Nanobody Substitutions Against a Sigma24-Family Protein from Butyricimonas

The surface covered by the binder is largely helical and has two characters: an oily groove of leucine, valine, phenylalanine and cysteine side chains, and a rim of aspartates and glutamates beside it. It belongs to a DNA-directed RNA polymerase specialized sigma24 family protein from Butyricimonas, possibly one domain of it; sigma factors guide RNA polymerase to promoters. The binder is a nanobody, a single antibody domain that reaches its target through three loops, CDR1 to CDR3. The structures and the binding effects described here, plausible as they may be, are all computed, not measured.

Target sequence: MRSLVWEELDKALAELPDEQCVVFELNELQNFSFKEISESTGIPVNTLISRKRYAILYLRERLYNLHEELLDE
Starting nanobody sequence: QVQLVESGGGLVQAEGSLRLSCLVSGDTLPAYILGWYRQAPGKQREFVARIRWTGSTSYADSVRGRFTISKDNSKKTLYLQMGSLQPEDTAVYYCRLYNGLEYWGQGTQVTVSS

Backbone model:
């Protein structure tokens, strides 16, 4: 059974643009480095970093009341 | 390389039902989004439904309650169950996979007659 915290994170992730969602999931949740994602997809590392930054900014605002622990790496 | 092949399109009368399938072949990163899009003649391709690798789904407002997206990981197949079809649903339906790169199928025609 997933925690209530995970359920809110999963909902918030589903609200992101696909490009941001996938980078966050691969890098933060699946532990692929930006280099590994870049090598697999051909997307420049700087683009991946930017997509994750926007995802984090959205998630921090969206999940503000669930405390900072959701946004720890 | 990912390849997507749609099937299940056809002619159906209004209020009818169809189920579309999309066979997904090839290797992909473990986090990916599968979806259905459609394009009517003279219009831009529009979002219909998507399913994330976690199972979360999203729908366009125009199909919410009538269409259901699902996947069967053992068969590597994405489905779109379409109910209460209307002539406005007539379009070529495309399967999409996004894993950091965007992959499209060739499309399957759905025609809803009144």
């Amino acid at each position: 059974m997933r925690s209530l915290v995970w359920e809110e994170l999963d909902k918030a992730l589903a609200e992101l643009p696909d490009e941001q969602c996938v980078v966050f999931e691969l890098n933060e949740l699946q532990n692929f480095s930006f280099k590994e994602i870049s090598e697999s997809t051909g997307i420049p590392v700087n683009t991946l970093i930017s997509r994750k930054r926007y995802a984090i900014l959205y998630l921090r605002e969206r999940l503000y009341n669930l405390h900072e622990e959701l946004l720890d790496e | 390389q990912v390849q997507l092949v749609e099937s299940g399109g056809g002619l159906v009368q209004a209020e009818g039902s169809l189920r579309l399938s999309c066979l997904v072949s090839g290797d992909t990163l473990p986090a990916y989004i599968l979806g259905w899009y459609r394009q009517a003649p003279g219009k831009q391709r529009e979002f219909v439904a998507r399913i994330r690798w976690t199972g979360s789904t999203s729908y366009a407002d125009s199909v919410r309650g009538r269409f259901t997206i699902s996947k069967d990981n053992s068969k590597k197949t994405l489905y779109l169950q379409m109910g209460s079809l209307q002539p406005e649903d007539t379009a070529v339906y495309y399967c999409r996979l996004y894993n950091g790169l965007e992959y499209w199928g060739q499309g399957t025609q759905v025609t809803v007659s009144s």

Residues are numbered sequentially along each chain, not by an antibody scheme. In the starting design, CDR1 places L29, P30 and A31 against the target's L26, with L29 also reaching S40 and P30 reaching F32, while I33 sits against D18 and V22. CDR2 supplies the charge: R50 forms a salt bridge with D18, and R52 forms salt bridges with D10 and E25. W53 lies against E25, and T54 and S56 hydrogen-bond to D10. In CDR3, R96 pairs with D18, Y98 covers D18, E19 and V22, and L101 meets T41. This design is the first reference; each mutant carries one substitution on the reference of the moment and is compared with it.

1. The first mutant is G100L, in CDR3. According to the structural model, G100L increases binding to the target, by a clear margin. In the reference, G100 has no side chain to offer and only grazes the target's V22, T41 and I43. L100 lies firmly against E19, V22, V23 and T41. The likely reason is that a greasy side chain now covers a greasy patch that glycine leaves open. G100L is carried forward into the new reference.

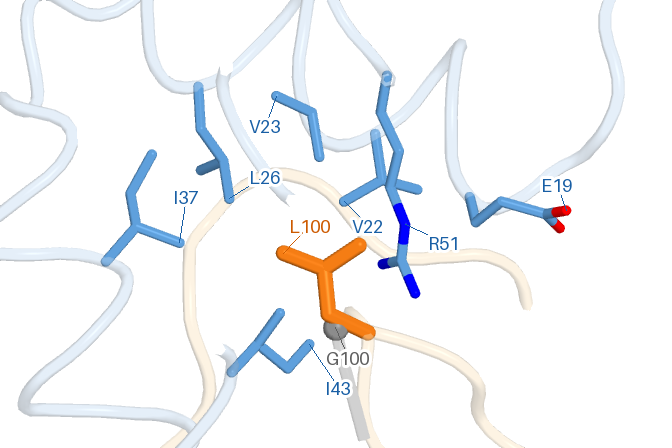
Close-up of G100L, with the old side chain in gray, the new one in orange and the target's residues, including V22, V23, L26 and I43, in blue. In every panel, a dashed line is a polar contact in that particular model; the text goes by what most predictions agree on, which may be fewer bonds.

2. The second mutant is Y98R, also in CDR3. The annotation for Y98R reads: probably a worse binder, and by a large predicted margin. Y98 rests its ring on the target's D18, E19 and V22. For R98 the model gives no placement reliable enough to read contacts from, so the new interactions remain unknown. Arginine's positive charge might seem suited to D18 and E19, but it brings no aromatic ring to replace the one lost, which may be what matters. The reference keeps Y98.

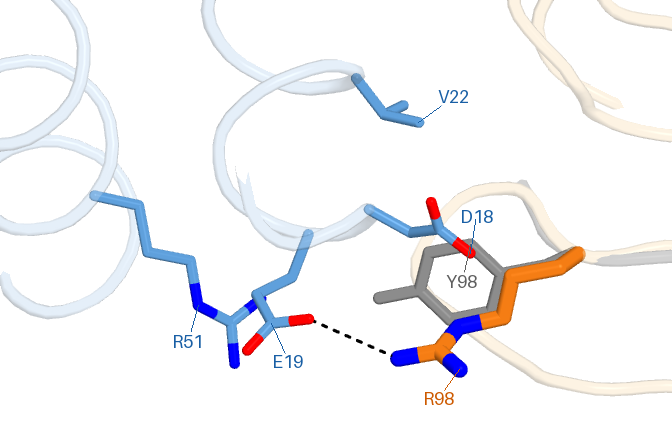
Close-up of Y98R, with the target's D18, E19, V22 and R51.

3. The third mutant is Y98M, at the same position. Following Y98M, this binder is predicted to bind the target much less tightly than the reference. The tyrosine contacts with D18, E19 and V22 are again the ones at stake, and again the model cannot place the new side chain with confidence. Methionine is hydrophobic and uncharged, so the loss seen with arginine cannot be put down to charge alone. What the two replacements share is the absence of an aromatic ring. The substitution is not kept.

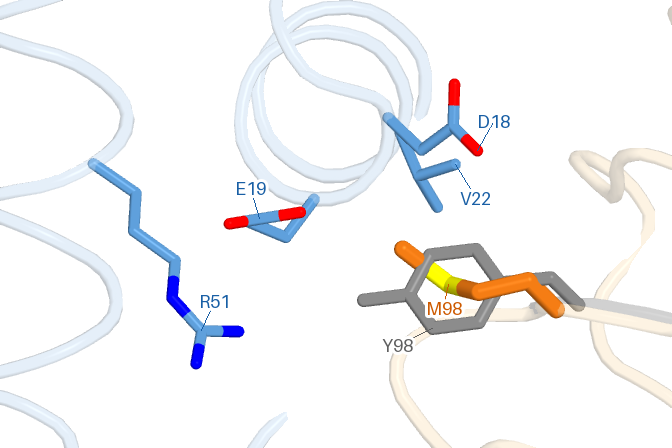
Close-up of Y98M, with the target's D18, E19, V22 and R51.

4. The fourth mutant is I33Y, in CDR1. The I33Y variant's predicted binding to the target underperforms the reference, by a clear margin. I33 nestles against the target's D18 and V22; Y33 stays on D18 but loses V22. The binder's R50 and R96 both lose their salt bridges with D18. W53 gains contact with L29, and S56 a hydrogen bond to D10, without making up the difference. The larger, more polar tyrosine probably disturbs the charged pairing around D18. The reference retains I33.

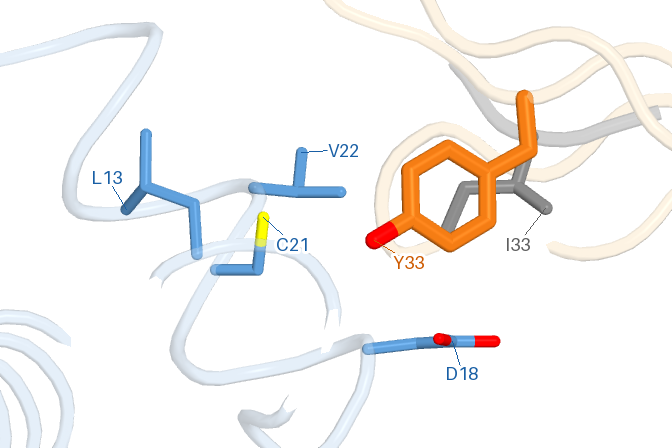
Close-up of I33Y, with the target's L13, D18, C21 and V22.

5. The fifth mutant is T28I, near the start of CDR1. According to the structural model, T28I increases binding to the target, and the predicted gain is large. Neither T28 nor I28 makes a lasting contact with the target, and no other contact is seen to change. The interface therefore does not explain the result. An indirect effect within the nanobody is possible, but nothing here demonstrates one. T28I joins G100L in the new reference.

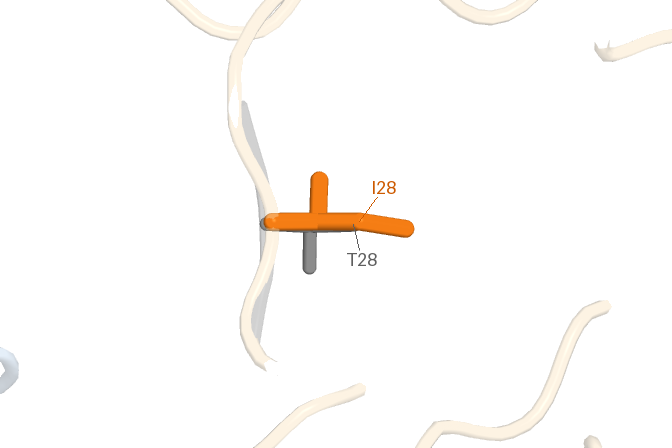
Close-up of T28I, where no target residue is close enough to be drawn.

6. The sixth mutant is R50L, in CDR2. The annotation for R50L reads: probably a worse binder, with a large predicted loss. R50 holds a salt bridge with the target's D18, whereas L50 has no stable contact with the target. The damage extends to the binder's R52, which loses its salt bridges with D10 and E25 and its hydrogen bond to the backbone of D10. W53 gains only a contact with C21. Leucine cannot answer the negative charge of D18, which is the probable root of the loss. R50 stays in the reference.

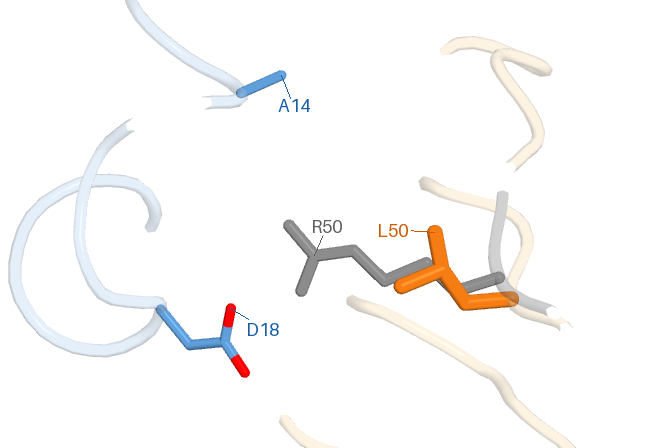
Close-up of R50L, with the target's A14 and D18.

7. The seventh mutant is W53V, in CDR2. Following W53V, this binder is predicted to bind the target much less tightly than the reference. W53 spreads over the target's E25, L29 and Q30 and also hydrogen-bonds to E25. V53 keeps no more than a glancing contact with E25. The binder's R52 gains contact with L13, which does not compensate. Valine is probably just too small to cover the area that the tryptophan ring system covers. The substitution is dropped.

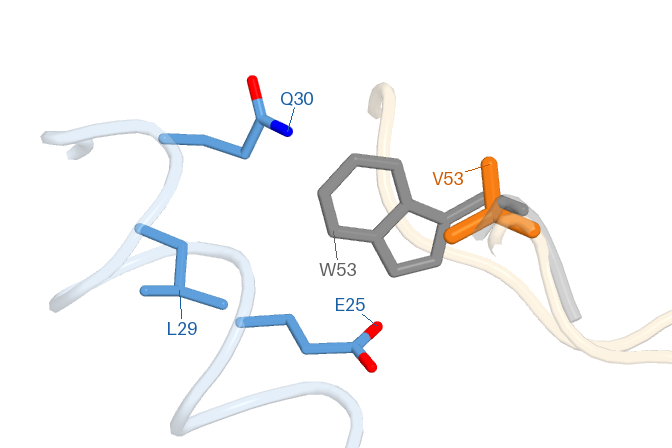
Close-up of W53V, with the target's E25, L29 and Q30.

8. The eighth mutant is L100G, which restores the original glycine in CDR3. The L100G variant's predicted binding to the target underperforms the reference by a wide margin. In the current reference L100 touches E19, V22, V23, L26, T41 and I43 of the target; G100 only brushes V22, T41 and I43. The result agrees in direction with the first mutant, now with I28 present. Removing the hydrophobic side chain presumably uncovers the same oily patch. L100 remains.

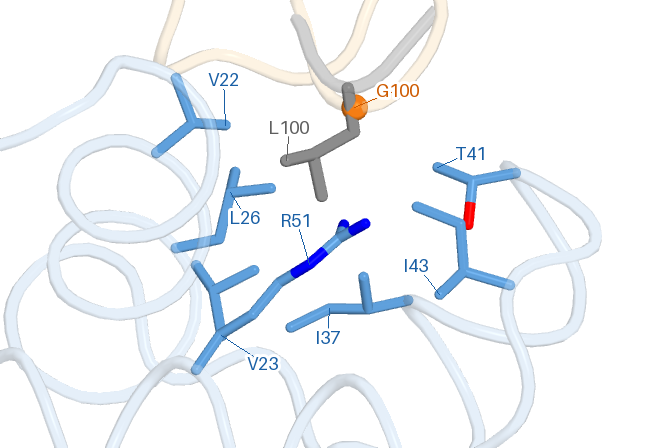
Close-up of L100G, with target residues including V22, V23, L26, T41 and I43.

9. The ninth mutant is T54N, in CDR2. According to the structural model, T54N decreases binding to the target, and the predicted loss is large. T54 sits against the target's W6 and D10 and hydrogen-bonds to D10, while N54 has only a faint contact with D10. Elsewhere in the binder, R52 loses its salt bridges with D10 and E25, and L100 loses L26. Asparagine is bulkier and more polar than threonine, and may fit less well beside W6. The reference keeps T54.

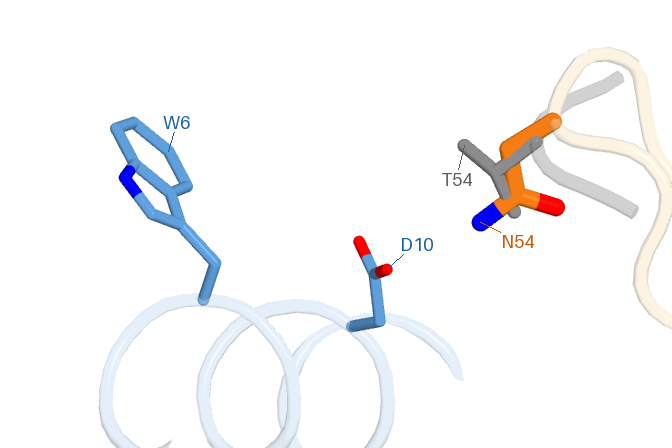
Close-up of T54N, with the target's W6 and D10.

10. The tenth mutant is I33E, returning to CDR1. The annotation for I33E reads: probably a worse binder, by a large predicted margin. I33 lies on the target's D18 and V22; E33 puts a negative charge near the negative D18. R50 loses its salt bridge with D18, and A31 loses E25 and L26. In exchange, R52 pairs with D18 and Y32 reaches C21 and V22, yet the predicted balance is poor. Repulsion between like charges is the likely cause. The reference is unchanged.

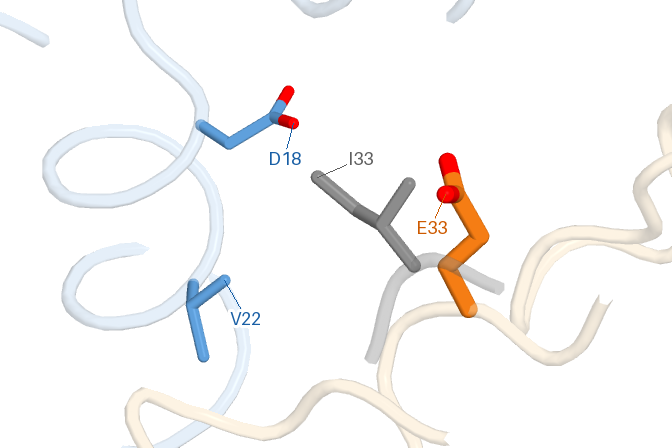
Close-up of I33E, with the target's D18 and V22.

11. The eleventh mutant is N99L, in CDR3. Following N99L, this binder is predicted to bind the target much less tightly than the reference. The position itself changes little: N99 skims V22 and T41 of the target, and L99 skims V22 and L26. The visible losses are in CDR1, where L29 gives up S40 and P30 gives up L26 and F32. Added hydrophobic bulk evidently finds no firm footing here, but the contacts do not show why CDR1 is affected. N99 is kept.

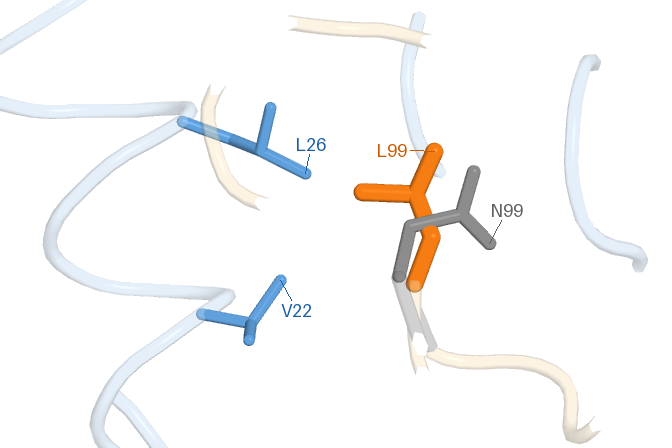
Close-up of N99L, with the target's V22 and L26.

12. The twelfth mutant is P30M, in CDR1. The P30M variant's predicted binding to the target underperforms the reference by a wide margin. P30 is set against the target's L26, Q30 and F32, and M30 retains only a slight contact with Q30. The binder's L29 also loses F32, and T54 loses W6. Since methionine is itself hydrophobic, greasiness alone does not seem to suffice; proline's compact, rigid shape may matter more. P30 stays.

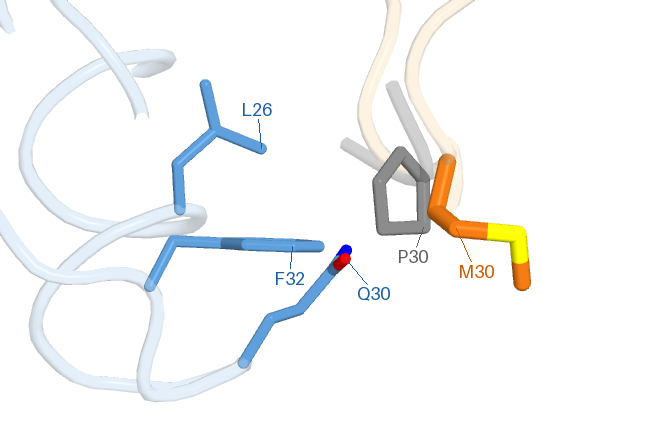
Close-up of P30M, with the target's L26, Q30 and F32.

13. The thirteenth mutant is P30W, at the same position. According to the structural model, P30W decreases binding to the target, again with a large predicted loss. In place of proline's contacts with L26, Q30 and F32, W30 has only marginal ones with L26 and Q30. L29 loses F32, W53 loses Q30, and R52 loses its hydrogen bond to the backbone of D10. A large aromatic side chain does no better than a flexible one, which is consistent with a site suited to something compact. The reference still carries P30.

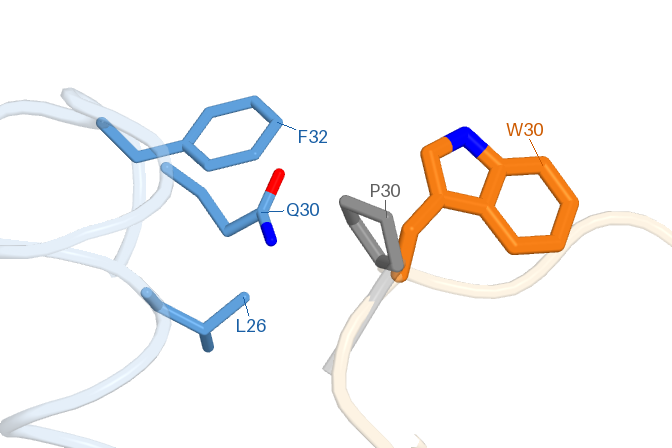
Close-up of P30W, with the target's L26, Q30 and F32.

14. The fourteenth mutant is A31P, the neighboring position in CDR1. The annotation for A31P reads: probably a worse binder, by a clear rather than a large predicted margin. Alanine and proline alike rest on the target's E25 and L26, so the direct contacts are preserved. The binder's L29, however, loses L26, F32 and S40. R52 gains L13 and C21, and S58 gains a hydrogen bond to the backbone of A14. Proline restricts the backbone, and this may shift L29 out of place. A31 is retained.

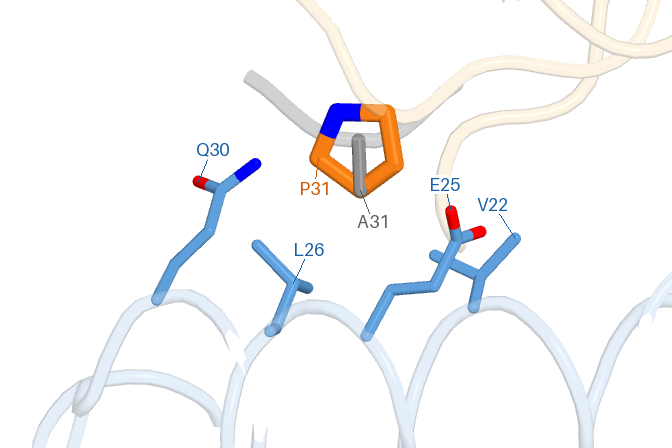
Close-up of A31P, with the target's V22, E25, L26 and Q30.

15. The fifteenth mutant is R50E, in CDR2. Following R50E, this binder is predicted to bind the target much less tightly than the reference. The salt bridge between R50 and the target's D18 disappears, and E50 makes no lasting contact. R52 turns to D18 instead, giving up its salt bridge and backbone hydrogen bond at D10 and its contact with A14. Reversing the charge opposite an acidic residue is the probable fault, in keeping with the loss seen for uncharged leucine. The substitution is rejected.

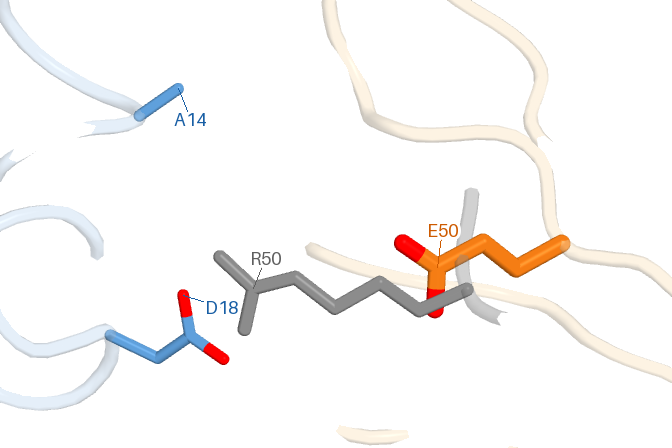
Close-up of R50E, with the target's A14 and D18.

16. The sixteenth mutant is R52I, also in CDR2. The R52I variant's predicted binding to the target underperforms the reference by a wide margin. R52 forms salt bridges with the target's D10 and E25, hydrogen-bonds to the backbone of D10 and touches A14. I52 settles on L13 and A14 but carries no charge. R50 gains a hydrogen bond to the backbone of L16, and W53 gains C21 and V22 while losing Q30; L29 loses F32 and S40. Hydrophobic contact probably cannot repay the lost pairing with two acidic residues. R52 remains.

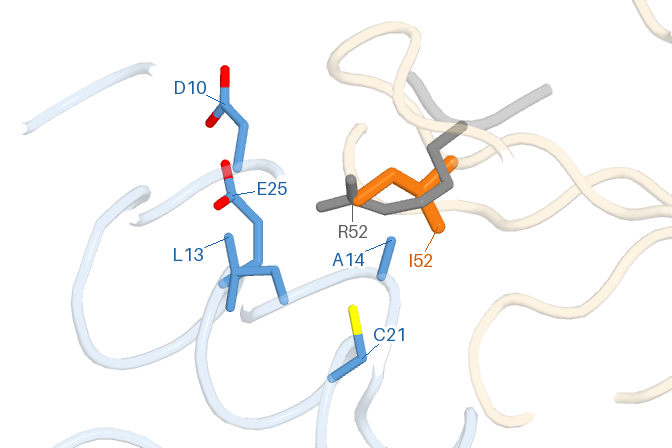
Close-up of R52I, with the target's D10, L13, A14, C21 and E25.

17. The seventeenth mutant is Y98F, in CDR3. According to the structural model, Y98F leaves binding to the target essentially unaffected. F98 makes the same contacts as Y98, with D18, E19 and V22 of the target. The two side chains differ only by a hydroxyl group, which therefore seems to contribute little, whereas the shared ring fits the losses predicted for arginine and methionine. With no predicted advantage, the substitution is not adopted and the reference keeps Y98.

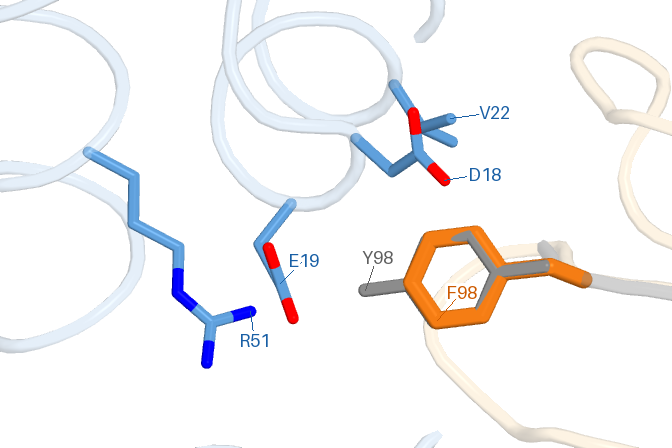
Close-up of Y98F, with the target's D18, E19, V22 and R51.

The overall best design is thus the starting nanobody with T28I/G100L, and its predicted binding is far better than that of the start.

Final nanobody sequence: QVQLVESGGGLVQAEGSLRLSCLVSGDILPAYILGWYRQAPGKQREFVARIRWTGSTSYADSVRGRFTISKDNSKKTLYLQMGSLQPEDTAVYYCRLYNLLEYWGQGTQVTVSS

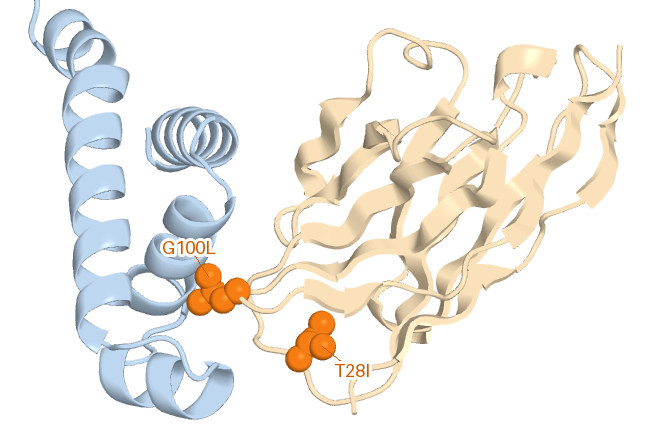
The whole final complex, with the target in pale blue, the binder in pale orange and the side chains that differ from the start as orange spheres.

Taken together, the predictions favor a binder that matches both characters of this surface. Over the oily groove, position 100 calls for a hydrophobic side chain such as leucine, which reaches V22, V23, L26 and I43; glycine leaves that patch exposed. Position 98 favors an aromatic ring, with or without a hydroxyl, and position 53 a broad one such as tryptophan, where valine falls short. Position 33 suits isoleucine better than tyrosine, and especially better than a negative charge beside D18.

Along the acidic rim, the predictions favor arginine at positions 50 and 52, facing D18 and the pair D10 and E25. Neutral replacements lose at both positions, and so does a negative one at 50. Positive charge is not welcome everywhere, however, since arginine fares badly at 98. Threonine at 54 is preferred to asparagine beside W6 and D10.

In CDR1, compact residues do best: proline at 30 rather than methionine or tryptophan, and alanine at 31 rather than proline. Asparagine at 99 is preferred to leucine, although the contacts explain this poorly. Isoleucine at 28 carries a large predicted benefit without touching the target, so it is better treated as an observation about this nanobody than as a rule about the surface.